# Refining a Minibinder Against a Burkholderiales PEP-CTERM Protein

The target is a PEP-CTERM protein-sorting domain-containing protein from Burkholderiales. The site lies on a group of β-strands and their adjoining loops, a surface rich in phenylalanine and glycine.

Target sequence: MKLRTVVFAGLLSVAGWSQAAPVFEDNFDANTPAVNTVPTGWFLGGGTVDIIGSGFLYDYVPGNGLYVDLDGSTSEGGTLFKFLNLTGGTTYQLSFDLAGNNVPSGGYPSDIVDVTFGSAAGTYTLNPGDGFSTRTLSFTAGGNGSFALLFHNRGGDNAGALLDNVSVTAVPEPETYAMLLAGLGAIGFMRRRRQAQAQDQ

Starting sequence of the 74-residue helical minibinder: DKLEQAIDDAIAKFNGKYGYDDEFLKKARKLLKKIVDKYNIADDAFFDTALMLLSDFSEYSSEEIEKKFKPLVD

Computed backbone of the complex, before any changes:
Amino acid sequence: MKLRTVVFAGLLSVAGWSQAAPVFEDNFDANTPAVNTVPTGWFLGGGTVDIIGSGFLYDYVPGNGLYVDLDGSTSEGGTLFKFLNLTGGTTYQLSFDLAGNNVPSGGYPSDIVDVTFGSAAGTYTLNPGDGFSTRTLSFTAGGNGSFALLFHNRGGDNAGALLDNVSVTAVPEPETYAMLLAGLGAIGFMRRRRQAQAQDQ
Amino acid sequence: DKLEQAIDDAIAKFNGKYGYDDEFLKKARKLLKKIVDKYNIADDAFFDTALMLLSDFSEYSSEEIEKKFKPLVD
């Protein structure tokens, strides 16, 4: 460890290495690819979605395993969604990858995806040929219970945006980090310098 | 309760925009209440979720809506 005492051994490693395990994650790779198929553990409103990618006839963005084509093939869009049981007072970050339609023949317009994660929402425009890029949303749960995680591709064509690598992670509260850092610092400092206990905070 | 108010508000907004019949609205409310109960929905975000679900339900007739979405609530 090269870090100074003010940062203490392991402080940056705690911030960078001790990410909480995801509350939920789905890279869709456990599914069997097929058109007009809802990924396991998700629900679909109107419309259809496809599970495509590696090893399937349709793999528009090779090297990304399986992913979901959010194609709304009906005149009204559908919704890929689920409910997650979360703890009130905790902040959660949703992370997900979106790509534009990458149909090789081309000629499809941009896609617009609405994402809801609890009280957070985002609207994303994906141009044809856009590769996967990561997006995030965060919200703090107001109470214990279940919250929606929802992806809606606005309808109107035969090729949707592509969705992959969905995860939800609890973000540790700032006071939890402060207590952990203060505890580690106080222990190390007190073993060396007894007067430091008046400075413990 | 806050969740029933969120359902009522969502239905009122949805109906005010589109003008659906009473049979659809009754069945849609019943589905939303079943979702709230089954999934232990927290109340701070459900209004917008309910609006989106109402849009999805409206793709189906009043006669089809409970049958079509039975897997969601069963």

All structures and effects described here are computed rather than measured, with each variant judged at its predicted interface.

At the outset, binder helices 2, 3 and 4 cover target Phe43, Phe81 and Phe83, while the binder loop from Asn40 to Ala42 makes backbone hydrogen bonds with target Ser146. Each round mutates the template, meaning the best design so far.

## 1. Glu59→Pro

Glu59→Pro makes predicted binding much stronger. The glutamate, in a binder loop, rests against target Gly46 and close to the like charge of target Glu76. Proline makes no lasting target contact, so the gain plausibly comes from removing repulsion, and perhaps from stiffening the loop.

Elsewhere, binder Asp44 gains contact with target Gly142 and a hydrogen bond to the Gly143 backbone, and binder Thr49 trades target Ala148 for Phe83. Binder Ala45 and Met52 lose target Gly118 and His152, respectively. The proline variant becomes the template.

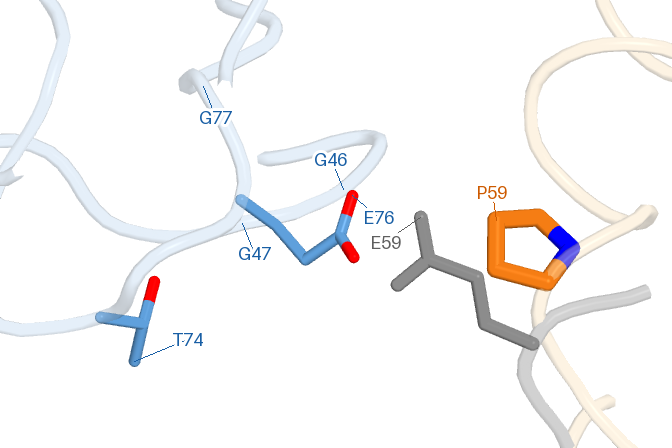
Glu59→Pro, with the old side chain in gray, the new one in orange, and target Gly46, Gly47, Thr74, Glu76 and Gly77 in blue. Each close-up shows one of several predicted models, with close polar atoms joined by dashes; some don't hold up in repeat predictions, and the text doesn't count them.

## 2. Leu72→Phe

With Leu72→Phe, modelled binding drops sharply. Leu72, on binder helix 4, nestles against target Phe43 and Phe81, whereas the variant cannot be placed reliably on the target. A larger, rigid ring may not fit beside those already there. Leucine stays.

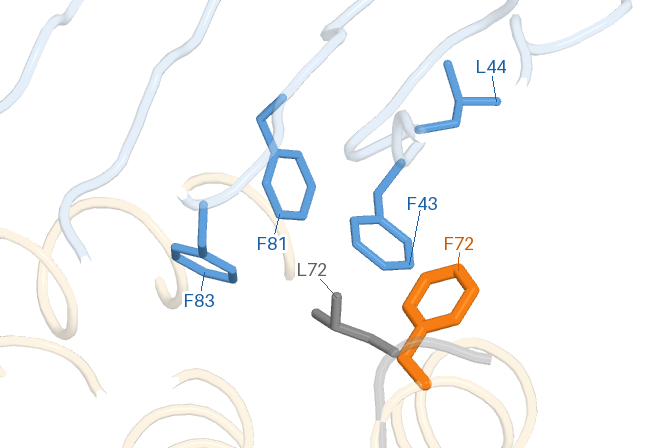
Leu72→Phe, overlaid on the template's pose, with target Phe43, Leu44, Phe81 and Phe83.

## 3. Asp44→Val

The computed verdict on Asp44→Val is greatly reduced binding. Asp44, on binder helix 3, hydrogen-bonds to the backbone of target Gly142 and Gly143 and leans on Phe147. A valine side chain cannot form those bonds, which may explain why the variant has no dependable docking position. Aspartate is retained.

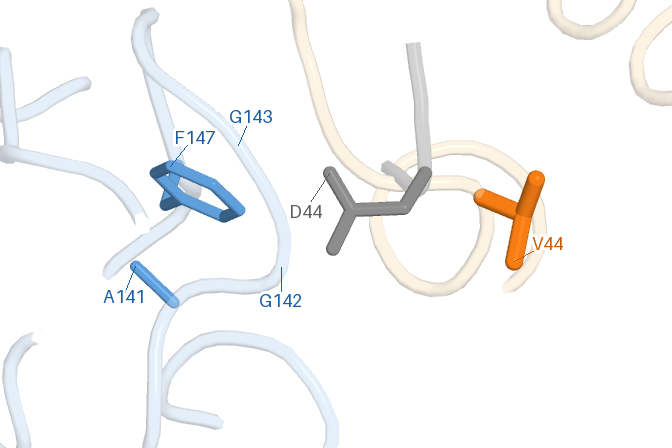
Asp44→Val beside target Ala141, Gly142, Gly143 and Phe147.

## 4. Thr49→Leu

Thr49→Leu is predicted to make binding much weaker. Thr49, on binder helix 3, lies against target Phe83; with leucine, the arrangement of the complex becomes uncertain. Although leucine usually suits an aromatic neighbor, its extra length may crowd this spot. The template is unchanged.

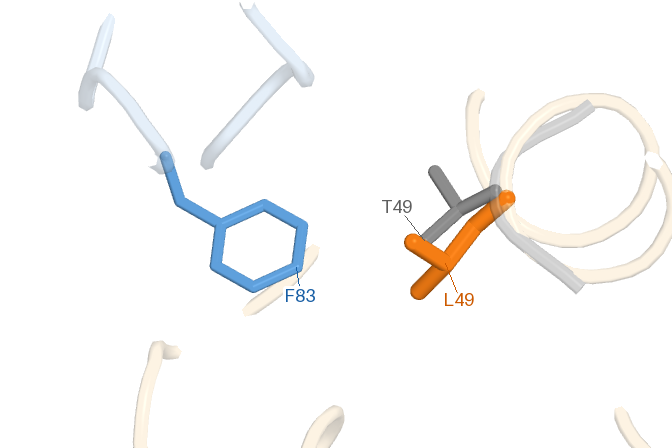
Thr49→Leu, superimposed on the template's pose, with target Phe83.

## 5. Asn40→His

When Asn40→His is tried, binding falls steeply, according to the model. Binder Asn40 pairs its loop backbone with that of target Ser146. In the variant the binder shifts, and histidine only grazes target Gly185. Since the original bond does not use the side chain, the contacts leave the shift unexplained. The mutation is dropped.

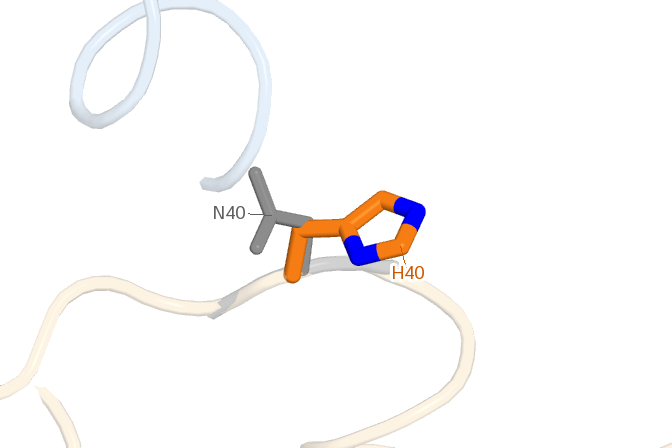
Asn40→His, with the old binder laid onto the new pose and no target residue near enough to draw.

## 6. Ile41→His

For Ile41→His, the prediction is greatly reduced binding. From the binder loop, Ile41 touches both target Phe83 and Ser146, while the histidine variant finds no convincing placement. A flat, polar ring is probably a poor replacement for a branched hydrocarbon here. Isoleucine remains.

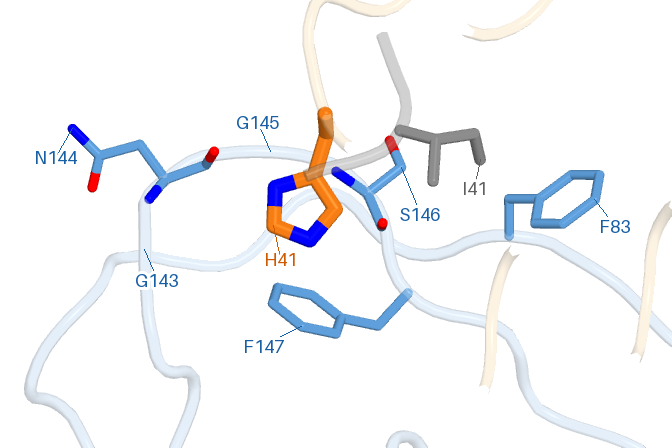
Ile41→His, overlaid on the template's pose, with target Phe83 and Gly143 through Phe147.

## 7. Leu72→Glu

Leu72→Glu makes computed binding far weaker. The binder leucine's contacts with target Phe43 and Phe81 give way to a poorly defined complex, likely because burying a charge against these rings is costly. Together with round 2, this suggests that both shape and nonpolar character matter. Leucine is kept again.

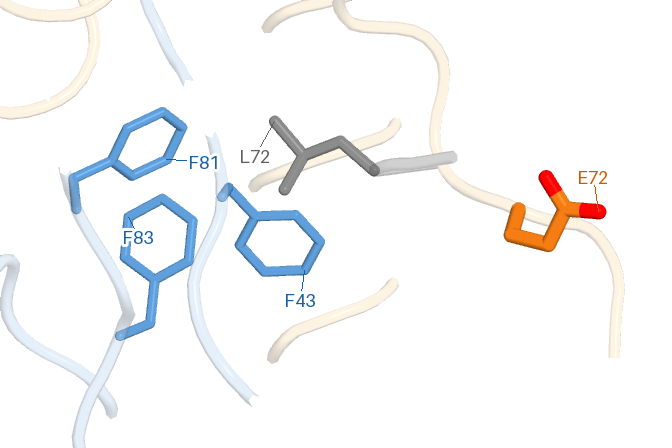
Leu72→Glu, laid onto the template's pose, with target Phe43, Phe81 and Phe83.

## 8. Asp56→Ile

With Asp56→Ile, binding rises in the model. In the template, Asp56 on binder helix 3 touches target Gly45. Isoleucine keeps that contact and also reaches target Phe81, although binder Phe69 loses touch with Gly45. Replacing a charge with hydrocarbon plausibly extends the nonpolar interface. The template now carries both Pro59 and Ile56.

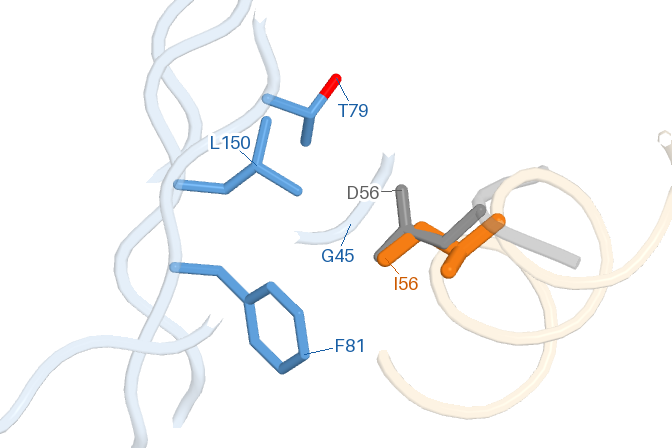
Asp56→Ile among target Gly45, Thr79, Phe81 and Leu150.

## 9. Ser58→Ala

The verdict on Ser58→Ala is essentially unchanged predicted binding. At this position on binder helix 3, neither residue keeps a consistent contact with the target, so the hydroxyl appears to matter little to the interface. The template keeps serine.

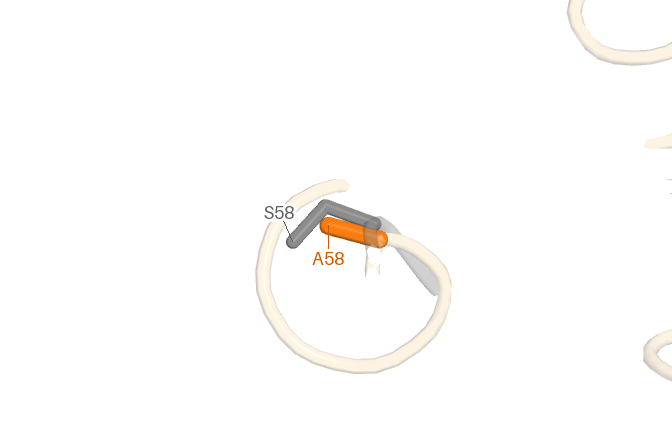
Ser58→Ala, with no target residue close enough to be shown.

## 10. Ala42→Leu

Ala42→Leu is expected to weaken binding greatly. In the binder loop, Ala42 fits against target Gly145 and Phe147 and shares a backbone hydrogen bond with Ser146. The leucine variant has no reliable bound position, perhaps because its bulk pushes the two backbones apart. Alanine stays.

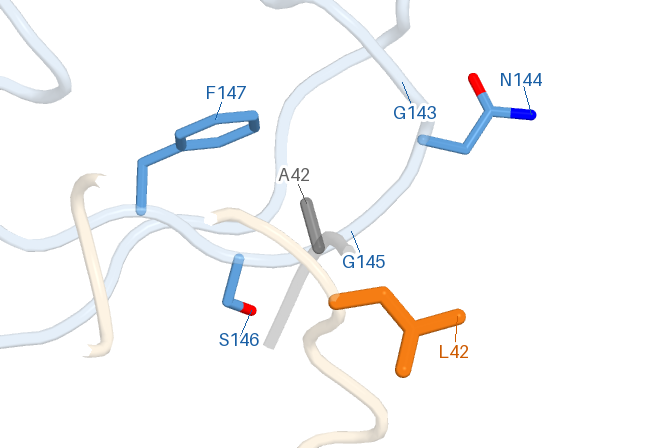
Ala42→Leu, superimposed on the template's pose, with target Gly143 through Phe147.

## 11. Asn40→Val

When Asn40→Val is tried, modelled binding holds about steady. Valine preserves the binder loop's backbone hydrogen bond with target Ser146. The asparagine side chain thus appears dispensable, and the loss in round 5 seems to reflect something about histidine itself. Valine is not carried forward.

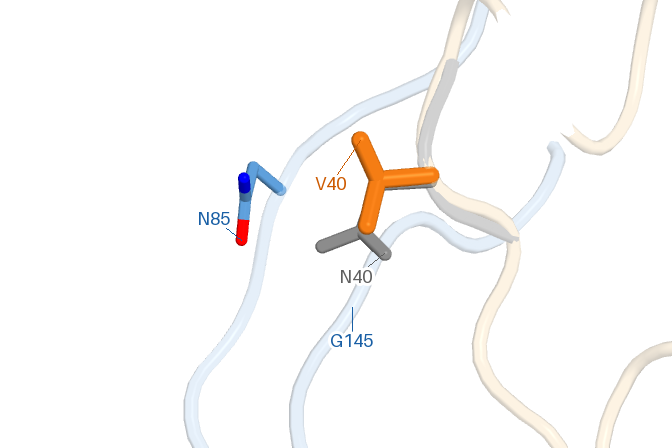
Asn40→Val near target Asn85 and Gly145.

## 12. Met52→Tyr

The model's verdict on Met52→Tyr is reduced binding. In the current template, Met52 on binder helix 3 sits among target Phe81, Phe83, Ala148 and Leu150. Tyrosine exchanges all of these for target Thr116. Flexible methionine probably follows this nonpolar surface in a way the stiff ring cannot, and the template retains it.

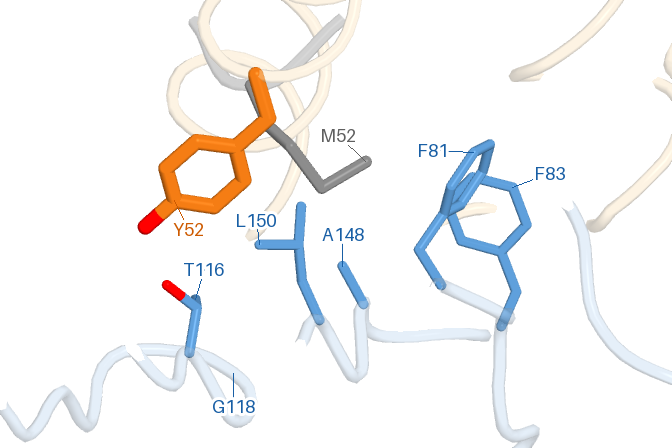
Met52→Tyr with target Phe81, Phe83, Thr116, Gly118, Ala148 and Leu150.

## 13. Ala42→Asp

Ala42→Asp makes predicted binding much weaker. Binder Ala42 lies along target Gly145, Ser146 and Phe147, but with aspartate no trustworthy complex emerges. Because both a nonpolar and a charged replacement fare badly, limited space is the likeliest shared cause, with charge a possible added burden. The template stands.

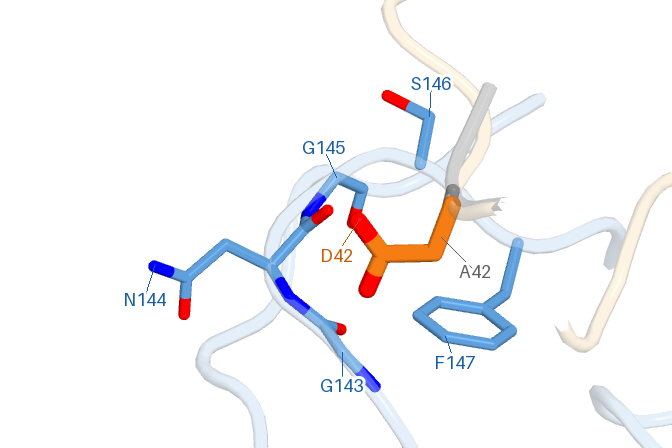
Ala42→Asp, overlaid on the template's pose, with target Gly143 through Phe147.

## 14. Tyr39→Asn

With Tyr39→Asn, computed binding stays roughly level. Tyr39, on binder helix 2, contacts target Phe43 and Phe83 and hydrogen-bonds through its backbone to Ser146. Asparagine gives up Phe43 but keeps the rest, suggesting that the ring adds little overall. Tyrosine remains in the template.

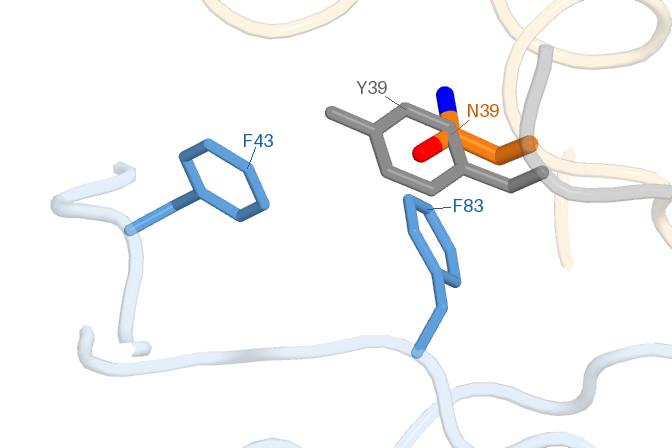
Tyr39→Asn beside target Phe43 and Phe83.

## 15. Leu53→Ile

For Leu53→Ile, the prediction is about the same binding. Leucine on binder helix 3 only brushes target Phe81, and isoleucine brushes Phe83 instead. Swapping one marginal nonpolar contact for another evidently changes little, and leucine is kept.

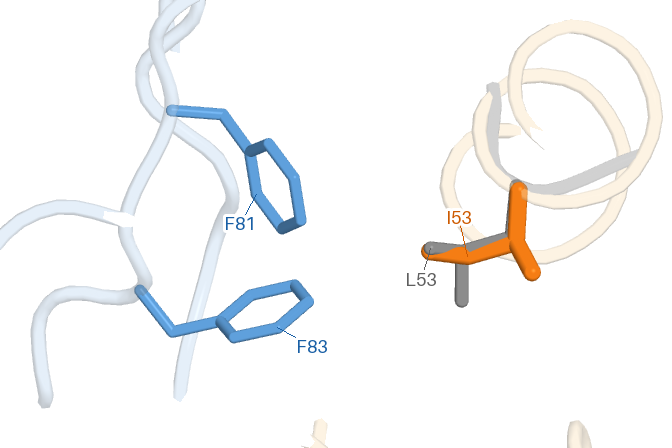
Leu53→Ile near target Phe81 and Phe83.

## 16. Asp48→Gln

Asp48→Gln makes no appreciable difference to predicted binding. Asp48, on binder helix 3, skims target Gly118 and Ser119, while glutamine has no persistent partner. Neither the charge nor those light contacts seem important, and the mutation is not adopted.

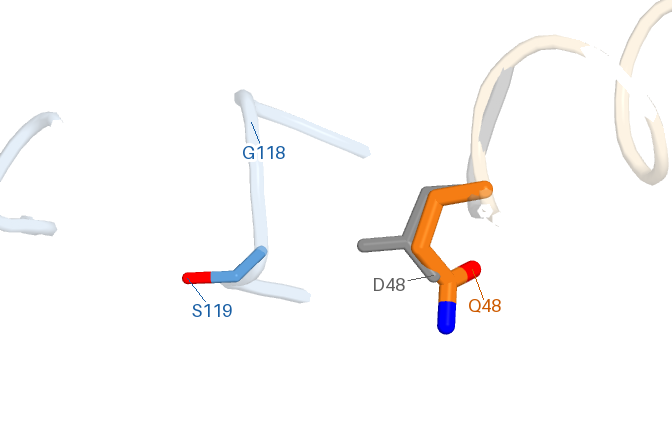
Asp48→Gln near target Gly118 and Ser119.

## The resulting design

The best design combines Glu59→Pro and Asp56→Ile. Its predicted binding is far better than that of the starting design, and its interface is modelled with confidence.

Final sequence: DKLEQAIDDAIAKFNGKYGYDDEFLKKARKLLKKIVDKYNIADDAFFDTALMLLSIFSPYSSEEIEKKFKPLVD

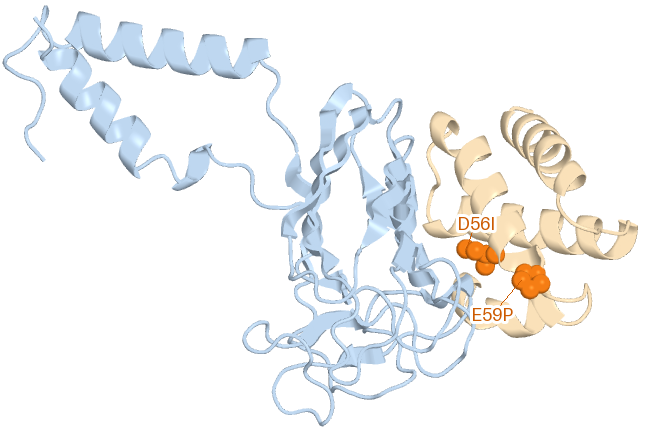
The whole final complex, with the target in pale blue, the binder in pale orange, and the side chains of binder Ile56 and Pro59 as orange spheres.

## What this target wants from a binder

The predictions favor a well-fitted, largely aliphatic cover over target Phe43, Phe81 and Phe83. The binder supplies it with isoleucine at 41 and 56, compact threonine at 49, flexible methionine at 52 and leucine at 72. Binder Ile35 also touches this patch but is untested. Extra bulk is disfavored at 49, as are the rings tried at 41, 52 and 72 and a negative charge at 56 or 72.

They also favor a close approach to the target backbone from Gly142 to Phe147. This calls for backbone hydrogen bonds from binder positions 39, 40 and 42 to target Ser146, a small side chain such as alanine at 42, and a hydrogen-bond acceptor such as aspartate at 44. Binder position 40 tolerates valine, but histidine is best avoided there.

Near target Glu76, the predictions prefer proline to glutamate at binder position 59. Binder positions 39, 48, 53 and 58 each tolerate the one substitution tried, and appear to offer more freedom than the closely fitted positions that carry the interface.